# Designing a nanobody against a bacterial DUF1801 protein

The target was a bacterial protein containing DUF1801, a domain of unknown function; the sequence used may represent just one domain.

Target sequence: MTVDEYIVASPDVARPILRRIREMAVVLCPDAHETISYKMPALRQGRVFLYYAGFKHHIGIYPPVKAPAELVEALKPHRGPKGNLQFRYADGIPYDLVERVILSLHTEYASGAASAGAESRQ

Its site was largely helical, with hydrophobic residues lying among charged ones. The binder was a nanobody, numbered sequentially along its chain rather than by an antibody scheme.

Starting nanobody: QVQLQESGGGLVQAGGSLRLSCAASGSDISGYYVGWYRQAPGKQREFVAISGTAATNYAGSVKGRFTISRDNAKNTVYLQMNSLEPEDTAVYYCNVYGDYERYWGQGTQVTVSA

Co-folded model of the target and the binder:
Amino acid sequence: MTVDEYIVASPDVARPILRRIREMAVVLCPDAHETISYKMPALRQGRVFLYYAGFKHHIGIYPPVKAPAELVEALKPHRGPKGNLQFRYADGIPYDLVERVILSLHTEYASGAASAGAESRQ
Amino acid sequence: QVQLQESGGGLVQAGGSLRLSCAASGSDISGYYVGWYRQAPGKQREFVAISGTAATNYAGSVKGRFTISRDNAKNTVYLQMNSLEPEDTAVYYCNVYGDYERYWGQGTQVTVSA
């Protein structure tokens, strides 16, 4: 399954949103590569740092954002019951906030982070 | 249609600084993704910096030393390069992405001597 195939198979309301998030992630993280992981679109740069999915009523983005504190605070209204990010279609997708999430996750988990890259080689 | 013209390159000693400019014409780029790439002789073009509408990203090798910025009133993108190293020697290309199109400048040479 490809990312294109996933998006085509997604709910109608999700398709343009997933395409925009995909475009945003690929453009902002040029050293990353697209993949499918846990049956959803993902981006890898050394490690997978971003997962995104279209559900019936919301977009899910993973893993959880841990920093910076100002962003974590801004994300509180978008946390689901388990603390995972859920951006409901009915509320409108806050693309500027999603942009900040993508780059925070890239900073935290991509192999460009010195501590993560060094440890993964051992 | 966007046309890009870089300037500000040159020869600088290691530890020095340069500021690259990229003047855009043809369309207002205020809503576009704007960025810088570089290519050293015999190597592939590599990512340096990018600015979205709300956040920025940098290649690991330049993070902390380089700062991308823009002045939307002048339709211009900048790259402030500090603490330059000989490994930063390359042709630097401005890049913008918007309206489903990607645009490149002609490049400006940066040479960092030991």

All structures and binding outcomes here were computed, not measured. Each mutant was built on the current lead, the best design up to that point, and compared with it.

## 1. Tyr97Val

The binder's Tyr97, in CDR3, hydrogen-bonded to target Glu23 and packed against it and Val27. The binder carrying Tyr97Val was predicted to underperform the starting design. Valine kept only the Val27 contact, so losing Glu23 probably explained the cost in this background.

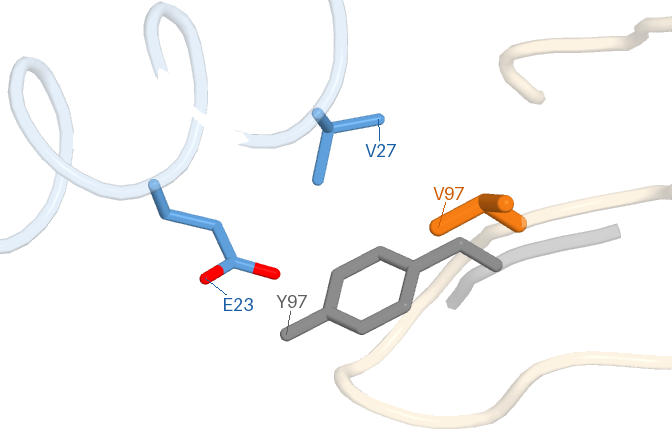
Tyr97Val beside target Glu23 and Val27, with the old side chain gray, the new one orange and target residues blue. In every panel, a dashed line is a polar contact in that particular model; the description keeps to bonds found in a majority of the models.

## 2. Tyr33Phe + Gly52Lys

Tyr33 in CDR1 rested on target Met24 and Val27, while Gly52 in CDR2 grazed target Leu28 and Glu99. The resulting binder was predicted to be far looser. No reliable pose emerged; lysine may have crowded the interface, but the mutations were not separated.

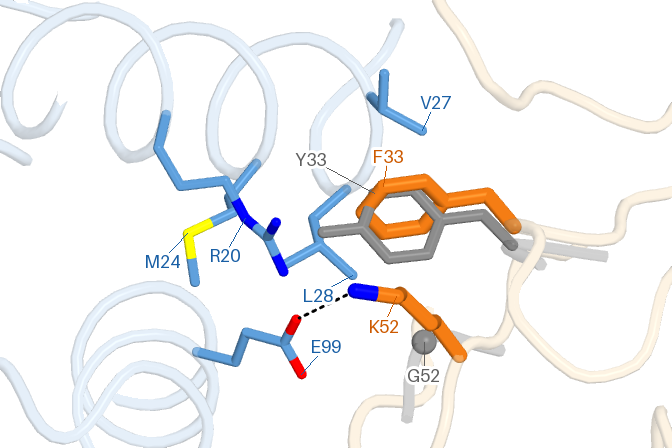
Tyr33Phe + Gly52Lys with target Met24, Val27, Leu28 and Glu99.

## 3. Tyr33Pro + Thr56Tyr

Tyr33 covered target Met24 and Val27; Thr56 in CDR2 only brushed target Leu103. With these swapped in, predicted binding ended up weaker. Proline retained Val27 but lost Met24, and Tyr56 remained peripheral, suggesting a net loss of hydrophobic packing.

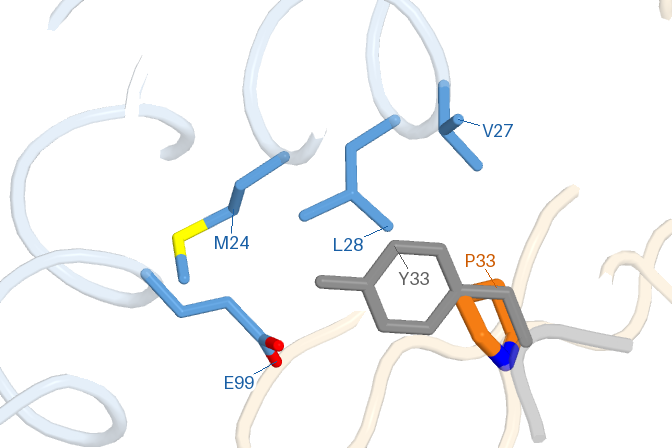
Tyr33Pro near target Met24, Val27 and Leu28.

## 4. Thr53Phe

Thr53 in CDR2 hydrogen-bonded to target Asp96 and Glu99, and its backbone also bonded to Glu99. The change helped predicted binding, and this mutant became the current lead. Phenylalanine kept only the backbone bond. The contacts did not explain the gain, but the threonine hydroxyl appeared dispensable.

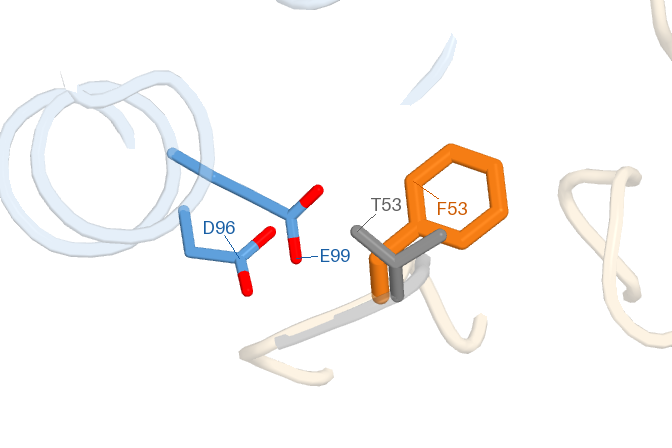
Thr53Phe beside target Asp96 and Glu99.

## 5. Asn57Val

Asn57 in CDR2 hydrogen-bonded to the backbone of target Leu28 and packed against target Leu103. The Asn57Val form was predicted to grip far less tightly. Valine still touched Leu103 but could not make the hydrogen bond. The pose shifted, and binder Ala54 and Ala55 left target Arg100, suggesting that the amide had held the loop in register.

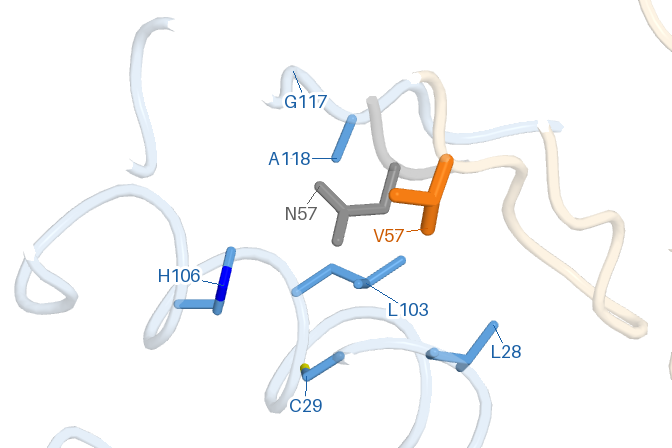
Asn57Val with target Leu28, Cys29, Leu103 and His106.

## 6. Asn57Leu

This mutation replaced the same link to the target's Leu28 backbone with leucine, which resembles asparagine in shape. The mutant fell far short of the current lead in predicted binding. It adopted a different pose, with Leu57 against target Glu99. Shape alone apparently could not substitute for a polar amide.

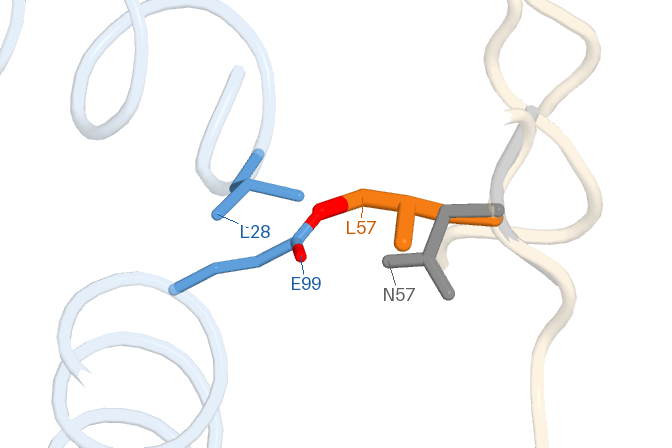
Asn57Leu with target Leu28 and Glu99, the old binder laid onto the new pose.

## 7. Ala54His + Tyr100Trp

Ala54 in CDR2 packed against target Asp96 and Arg100, its backbone bonding to Glu99. The binder's Tyr100, in CDR3, skimmed target Arg19 and Glu23. This pair gave a looser binder in the prediction. His54 added a hydrogen bond to Asp96, and Trp100 gained packing and a backbone bond with Glu23. However, the pose shifted and binder Ala55 lost target Arg100, so the larger rings may have compromised the overall fit.

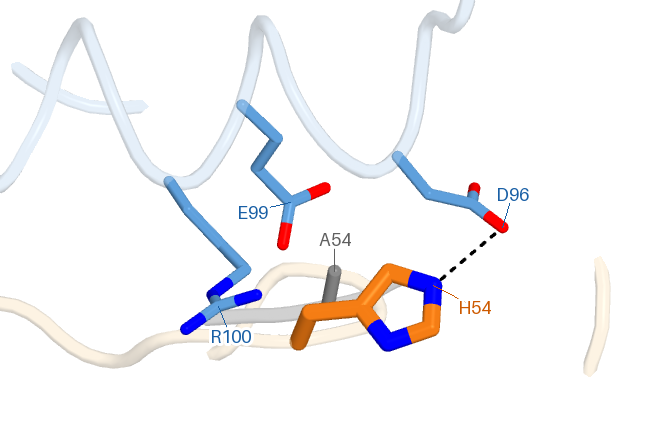
Ala54His among target Asp96, Glu99 and Arg100.

## 8. Ala54Val + Ala55Gly

Both CDR2 alanines bonded through their backbones to target Glu99. Ala54 also touched target Asp96 and Arg100, and Ala55 touched Arg100 and Leu103. The binder ended up stronger in the prediction and became the current lead. Val54 extended its packing to Glu99, while Gly55 gave up packing, and the backbone bonds survived. Valine may have filled the space better, or glycine may have relaxed the turn.

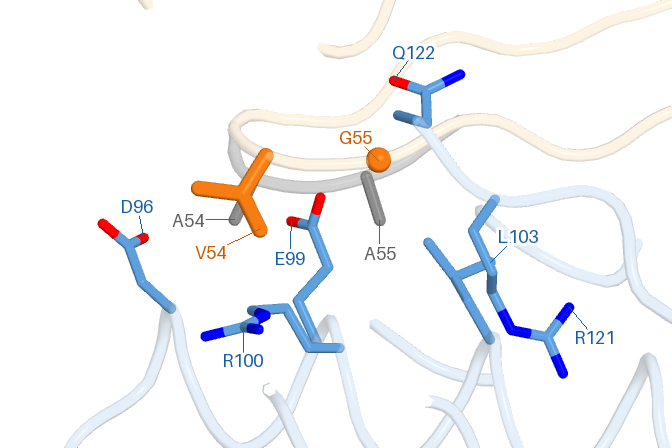
Ala54Val + Ala55Gly with target Asp96, Glu99, Arg100 and Leu103.

## 9. Val54Thr + Tyr97Arg

Val54 lay against target Asp96, Glu99 and Arg100, and Tyr97 engaged target Glu23 and Val27. The change badly hurt predicted binding. Thr54 gained a hydrogen bond to Glu99 but packed only against Arg100. Arg97 touched Val27 without forming a salt bridge to Glu23, and the binder's framework Phe47 lost target Asp31. Added polarity seemingly did not repay the lost contacts.

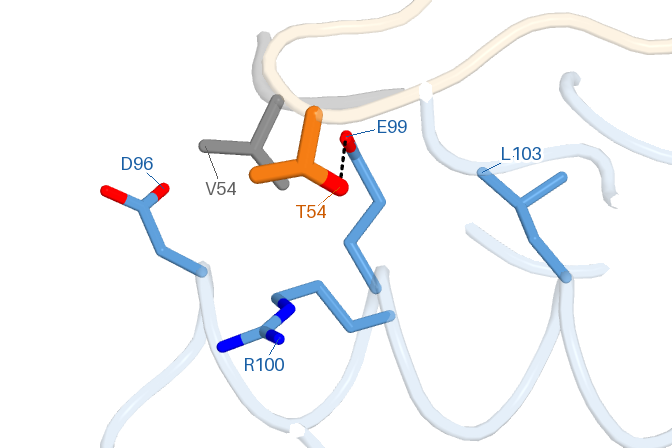
Val54Thr with target Asp96, Glu99 and Arg100.

## 10. Tyr33Phe + Tyr97Pro

In the current lead, Tyr33 sat on target Val27 and Leu28, and Tyr97 bonded to target Glu23. This form had a much weaker predicted grip. Phe33 preserved the packing, whereas Pro97 kept only Val27, and binder Phe47 again lost target Asp31. Proline may have distorted the base of CDR3, though a role for the missing Tyr33 hydroxyl could not be excluded.

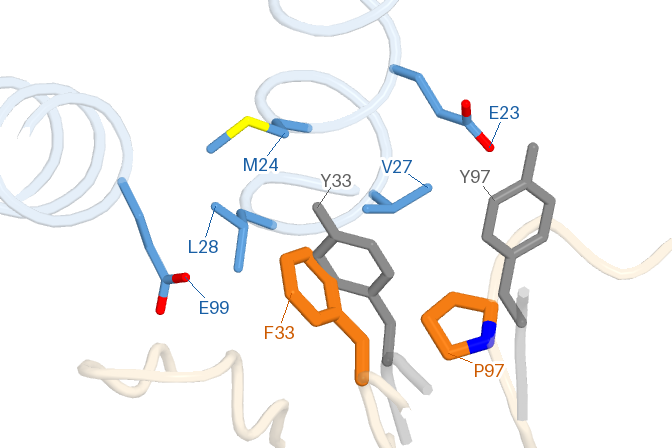
Tyr33Phe + Tyr97Pro with target Glu23, Val27 and Leu28.

## 11. Gly52Pro + Phe53Asn

Gly52 lay just within reach of target Leu28 and Glu99, and the Phe53 backbone bonded to Glu99. The mutant was predicted to underperform the current lead by a wide margin. Pro52 packed against target Leu28 and Leu103, but the pose shifted, Asn53 made no lasting contact, and binder Val54 lost Asp96 and Glu99. The loop had probably been bent away from its acidic partners.

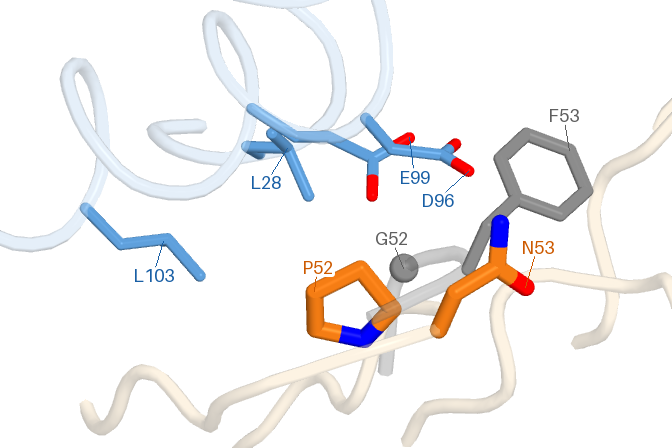
Gly52Pro + Phe53Asn with target Leu28, Asp96, Glu99 and Leu103.

## 12. Tyr97Val + Gly98Arg

Tyr97 contacted target Glu23 and Val27, while its CDR3 neighbour Gly98 had no consistent partner. The resulting binder was predicted to be tighter and became the current lead. Val97 kept Val27, and Arg98 only brushed Glu23. That glutamate now also met binder Tyr33 and the backbone of binder Asp99, despite the nearby like charge.

Tyr97Val alone had lowered predicted binding in the starting design. Here the pair may have rearranged CDR3 to engage Glu23 differently, but Gly98Arg was never tested alone.

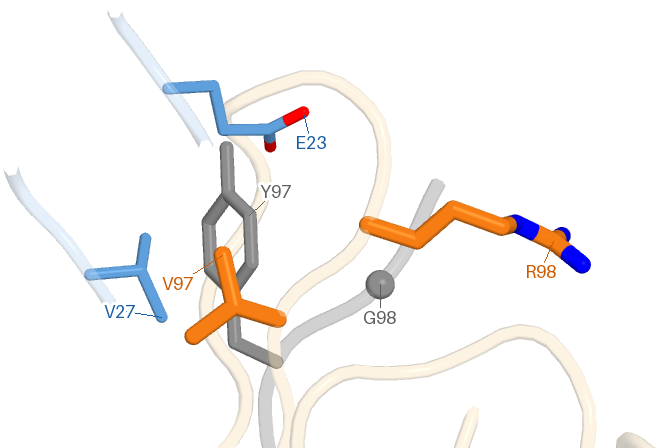
Tyr97Val + Gly98Arg beside target Glu23 and Val27.

## 13. Gly52Val + Asn57His

Gly52 sat close to target Leu28 and Glu99, and Asn57 bonded to the Leu28 backbone. With these swapped in, predicted binding was far weaker. Val52 made only glancing contacts, and His57 touched target Leu103 but lacked the hydrogen bond. In the shifted pose, binder Arg45 formed a salt bridge with target Asp31, while binder Tyr33 lost target Met24 and Leu28. New framework contacts apparently could not compensate.

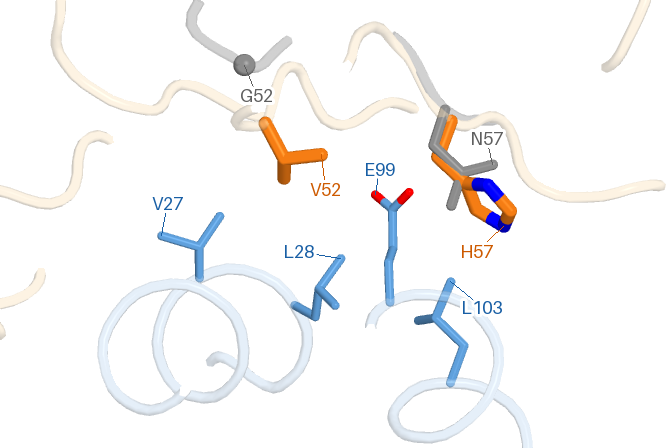
Gly52Val + Asn57His with target Val27, Leu28, Glu99 and Leu103, the old binder laid onto the new pose.

## 14. Gly52Ile + Gly55Tyr

Gly52 grazed target Leu28 and Glu99, and the Gly55 backbone bonded to Glu99. The change severely hurt predicted binding, and no dependable pose was found. Crowding at position 52 would fit the earlier mutants, although tyrosine could also have contributed.

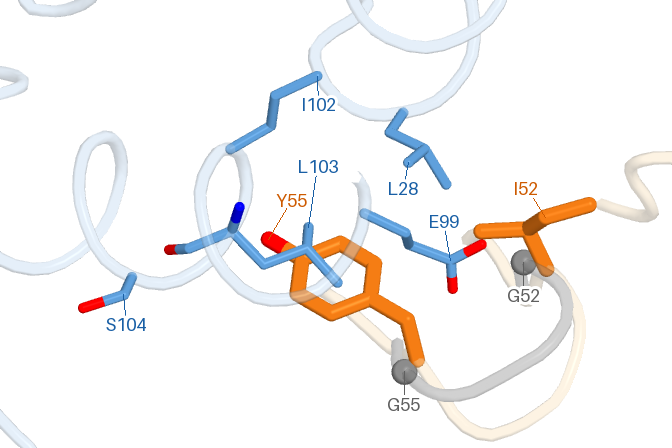
Gly52Ile + Gly55Tyr laid onto the earlier design's pose, with target Leu28, Glu99 and Leu103.

## 15. Tyr33Glu + Asp99Thr

Tyr33 now spanned target Glu23, Met24, Val27 and Leu28, and the backbone of binder Asp99 bonded to Glu23. This form was predicted to grip far less tightly and had no credible pose. A carboxylate would plausibly suit neither the hydrophobic patch nor the neighbouring Glu23, though the effect of Asp99Thr was not isolated.

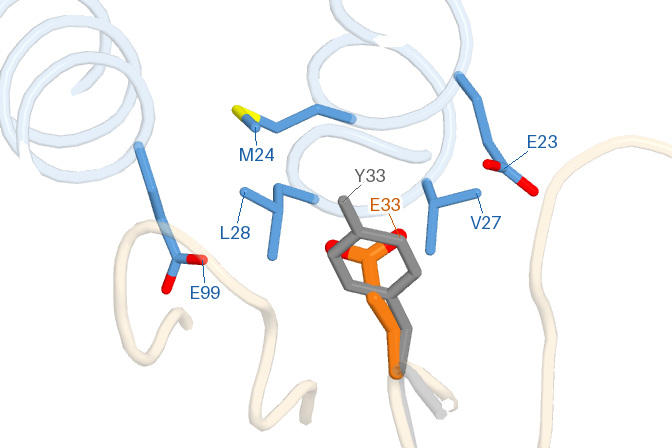
Tyr33Glu laid onto the earlier design's pose, with target Glu23, Met24, Val27 and Leu28.

## 16. Gly55Arg

Gly55 contributed only its backbone bond to target Glu99. The binder carrying Gly55Arg roughly matched the current lead in predicted binding and was not carried forward. Arginine kept that bond, packed against target Arg100 and Leu103, and formed a salt bridge with target Glu70. Repulsion from Arg100 may have offset these gains.

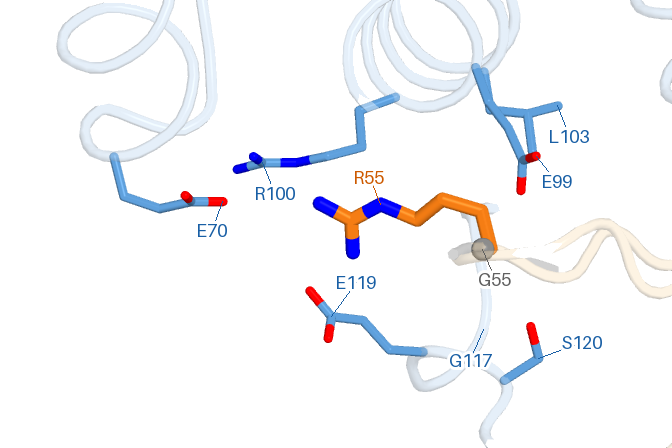
Gly55Arg with target Glu70, Glu99, Arg100 and Leu103.

## 17. Phe53Leu + Asp99Glu

The Phe53 backbone bonded to target Glu99, and the backbone of binder Asp99 bonded to target Glu23. The resulting binder was predicted to be looser. The backbone bonds persisted, and the close approach of like charges at Glu23 disappeared, so the contacts left this loss unexplained.

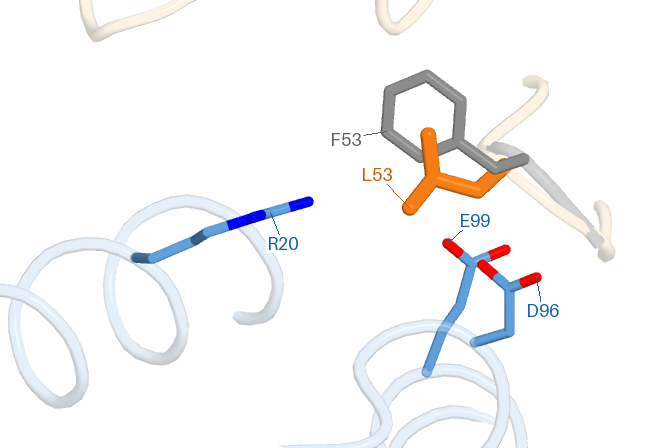
Phe53Leu near target Arg20, Asp96 and Glu99.

## 18. Phe53Glu + Gly55Val

Phe53 and Gly55 each held target Glu99 through the backbone. With these swapped in, the binder ended up weaker in the prediction. Glu53 kept its bond; Val55 lost its own but packed against target Leu28, Glu99, Arg100 and Leu103. That lost bond, or an acid placed near target Asp96 and Glu99, may have outweighed the packing.

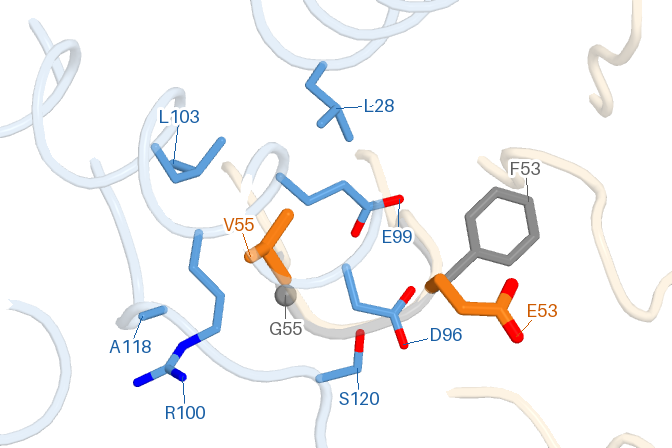
Phe53Glu + Gly55Val with target Leu28, Asp96, Glu99, Arg100 and Leu103.

## What the target wanted from a binder

The best design was mutant 12, carrying Thr53Phe + Ala54Val + Ala55Gly + Tyr97Val + Gly98Arg. It had a confidently modelled interface and was predicted to bind far better than the starting nanobody.

Final nanobody: QVQLQESGGGLVQAGGSLRLSCAASGSDISGYYVGWYRQAPGKQREFVAISGFVGTNYAGSVKGRFTISRDNAKNTVYLQMNSLEPEDTAVYYCNVVRDYERYWGQGTQVTVSA

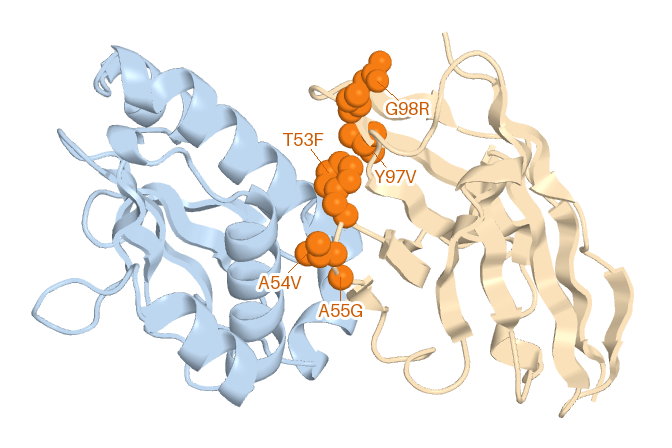
The final complex, with the target pale blue, the binder pale orange and side chains differing from the start as orange spheres.

The predictions favored hydrophobic cover over target Met24, Val27 and Leu28, shared among the binder's aromatic Tyr33, Ile50 and Val97, with Phe47 against target Pro30 and Asp31. In CDR2, they favored backbone bonds from positions 53 to 55 to target Glu99, with phenylalanine at 53, a compact nonpolar valine at 54 and glycine at 55, where arginine was also tolerated. The clearest preference was for the amide of Asn57, bonded to the target's Leu28 backbone.

In CDR3, the favored design paired Val97 with Arg98. Target Glu23 was held by the backbone of binder Asp99 and by binder Tyr100, which also engaged target Arg19.

The predictions argued against replacing Asn57. They also disfavored replacing Gly52, putting proline at 33 or 97, and placing acids at 33 or 53, although these were tested only alongside other mutations. Extra contacts were generally not enough when the pose shifted or existing backbone bonds were lost.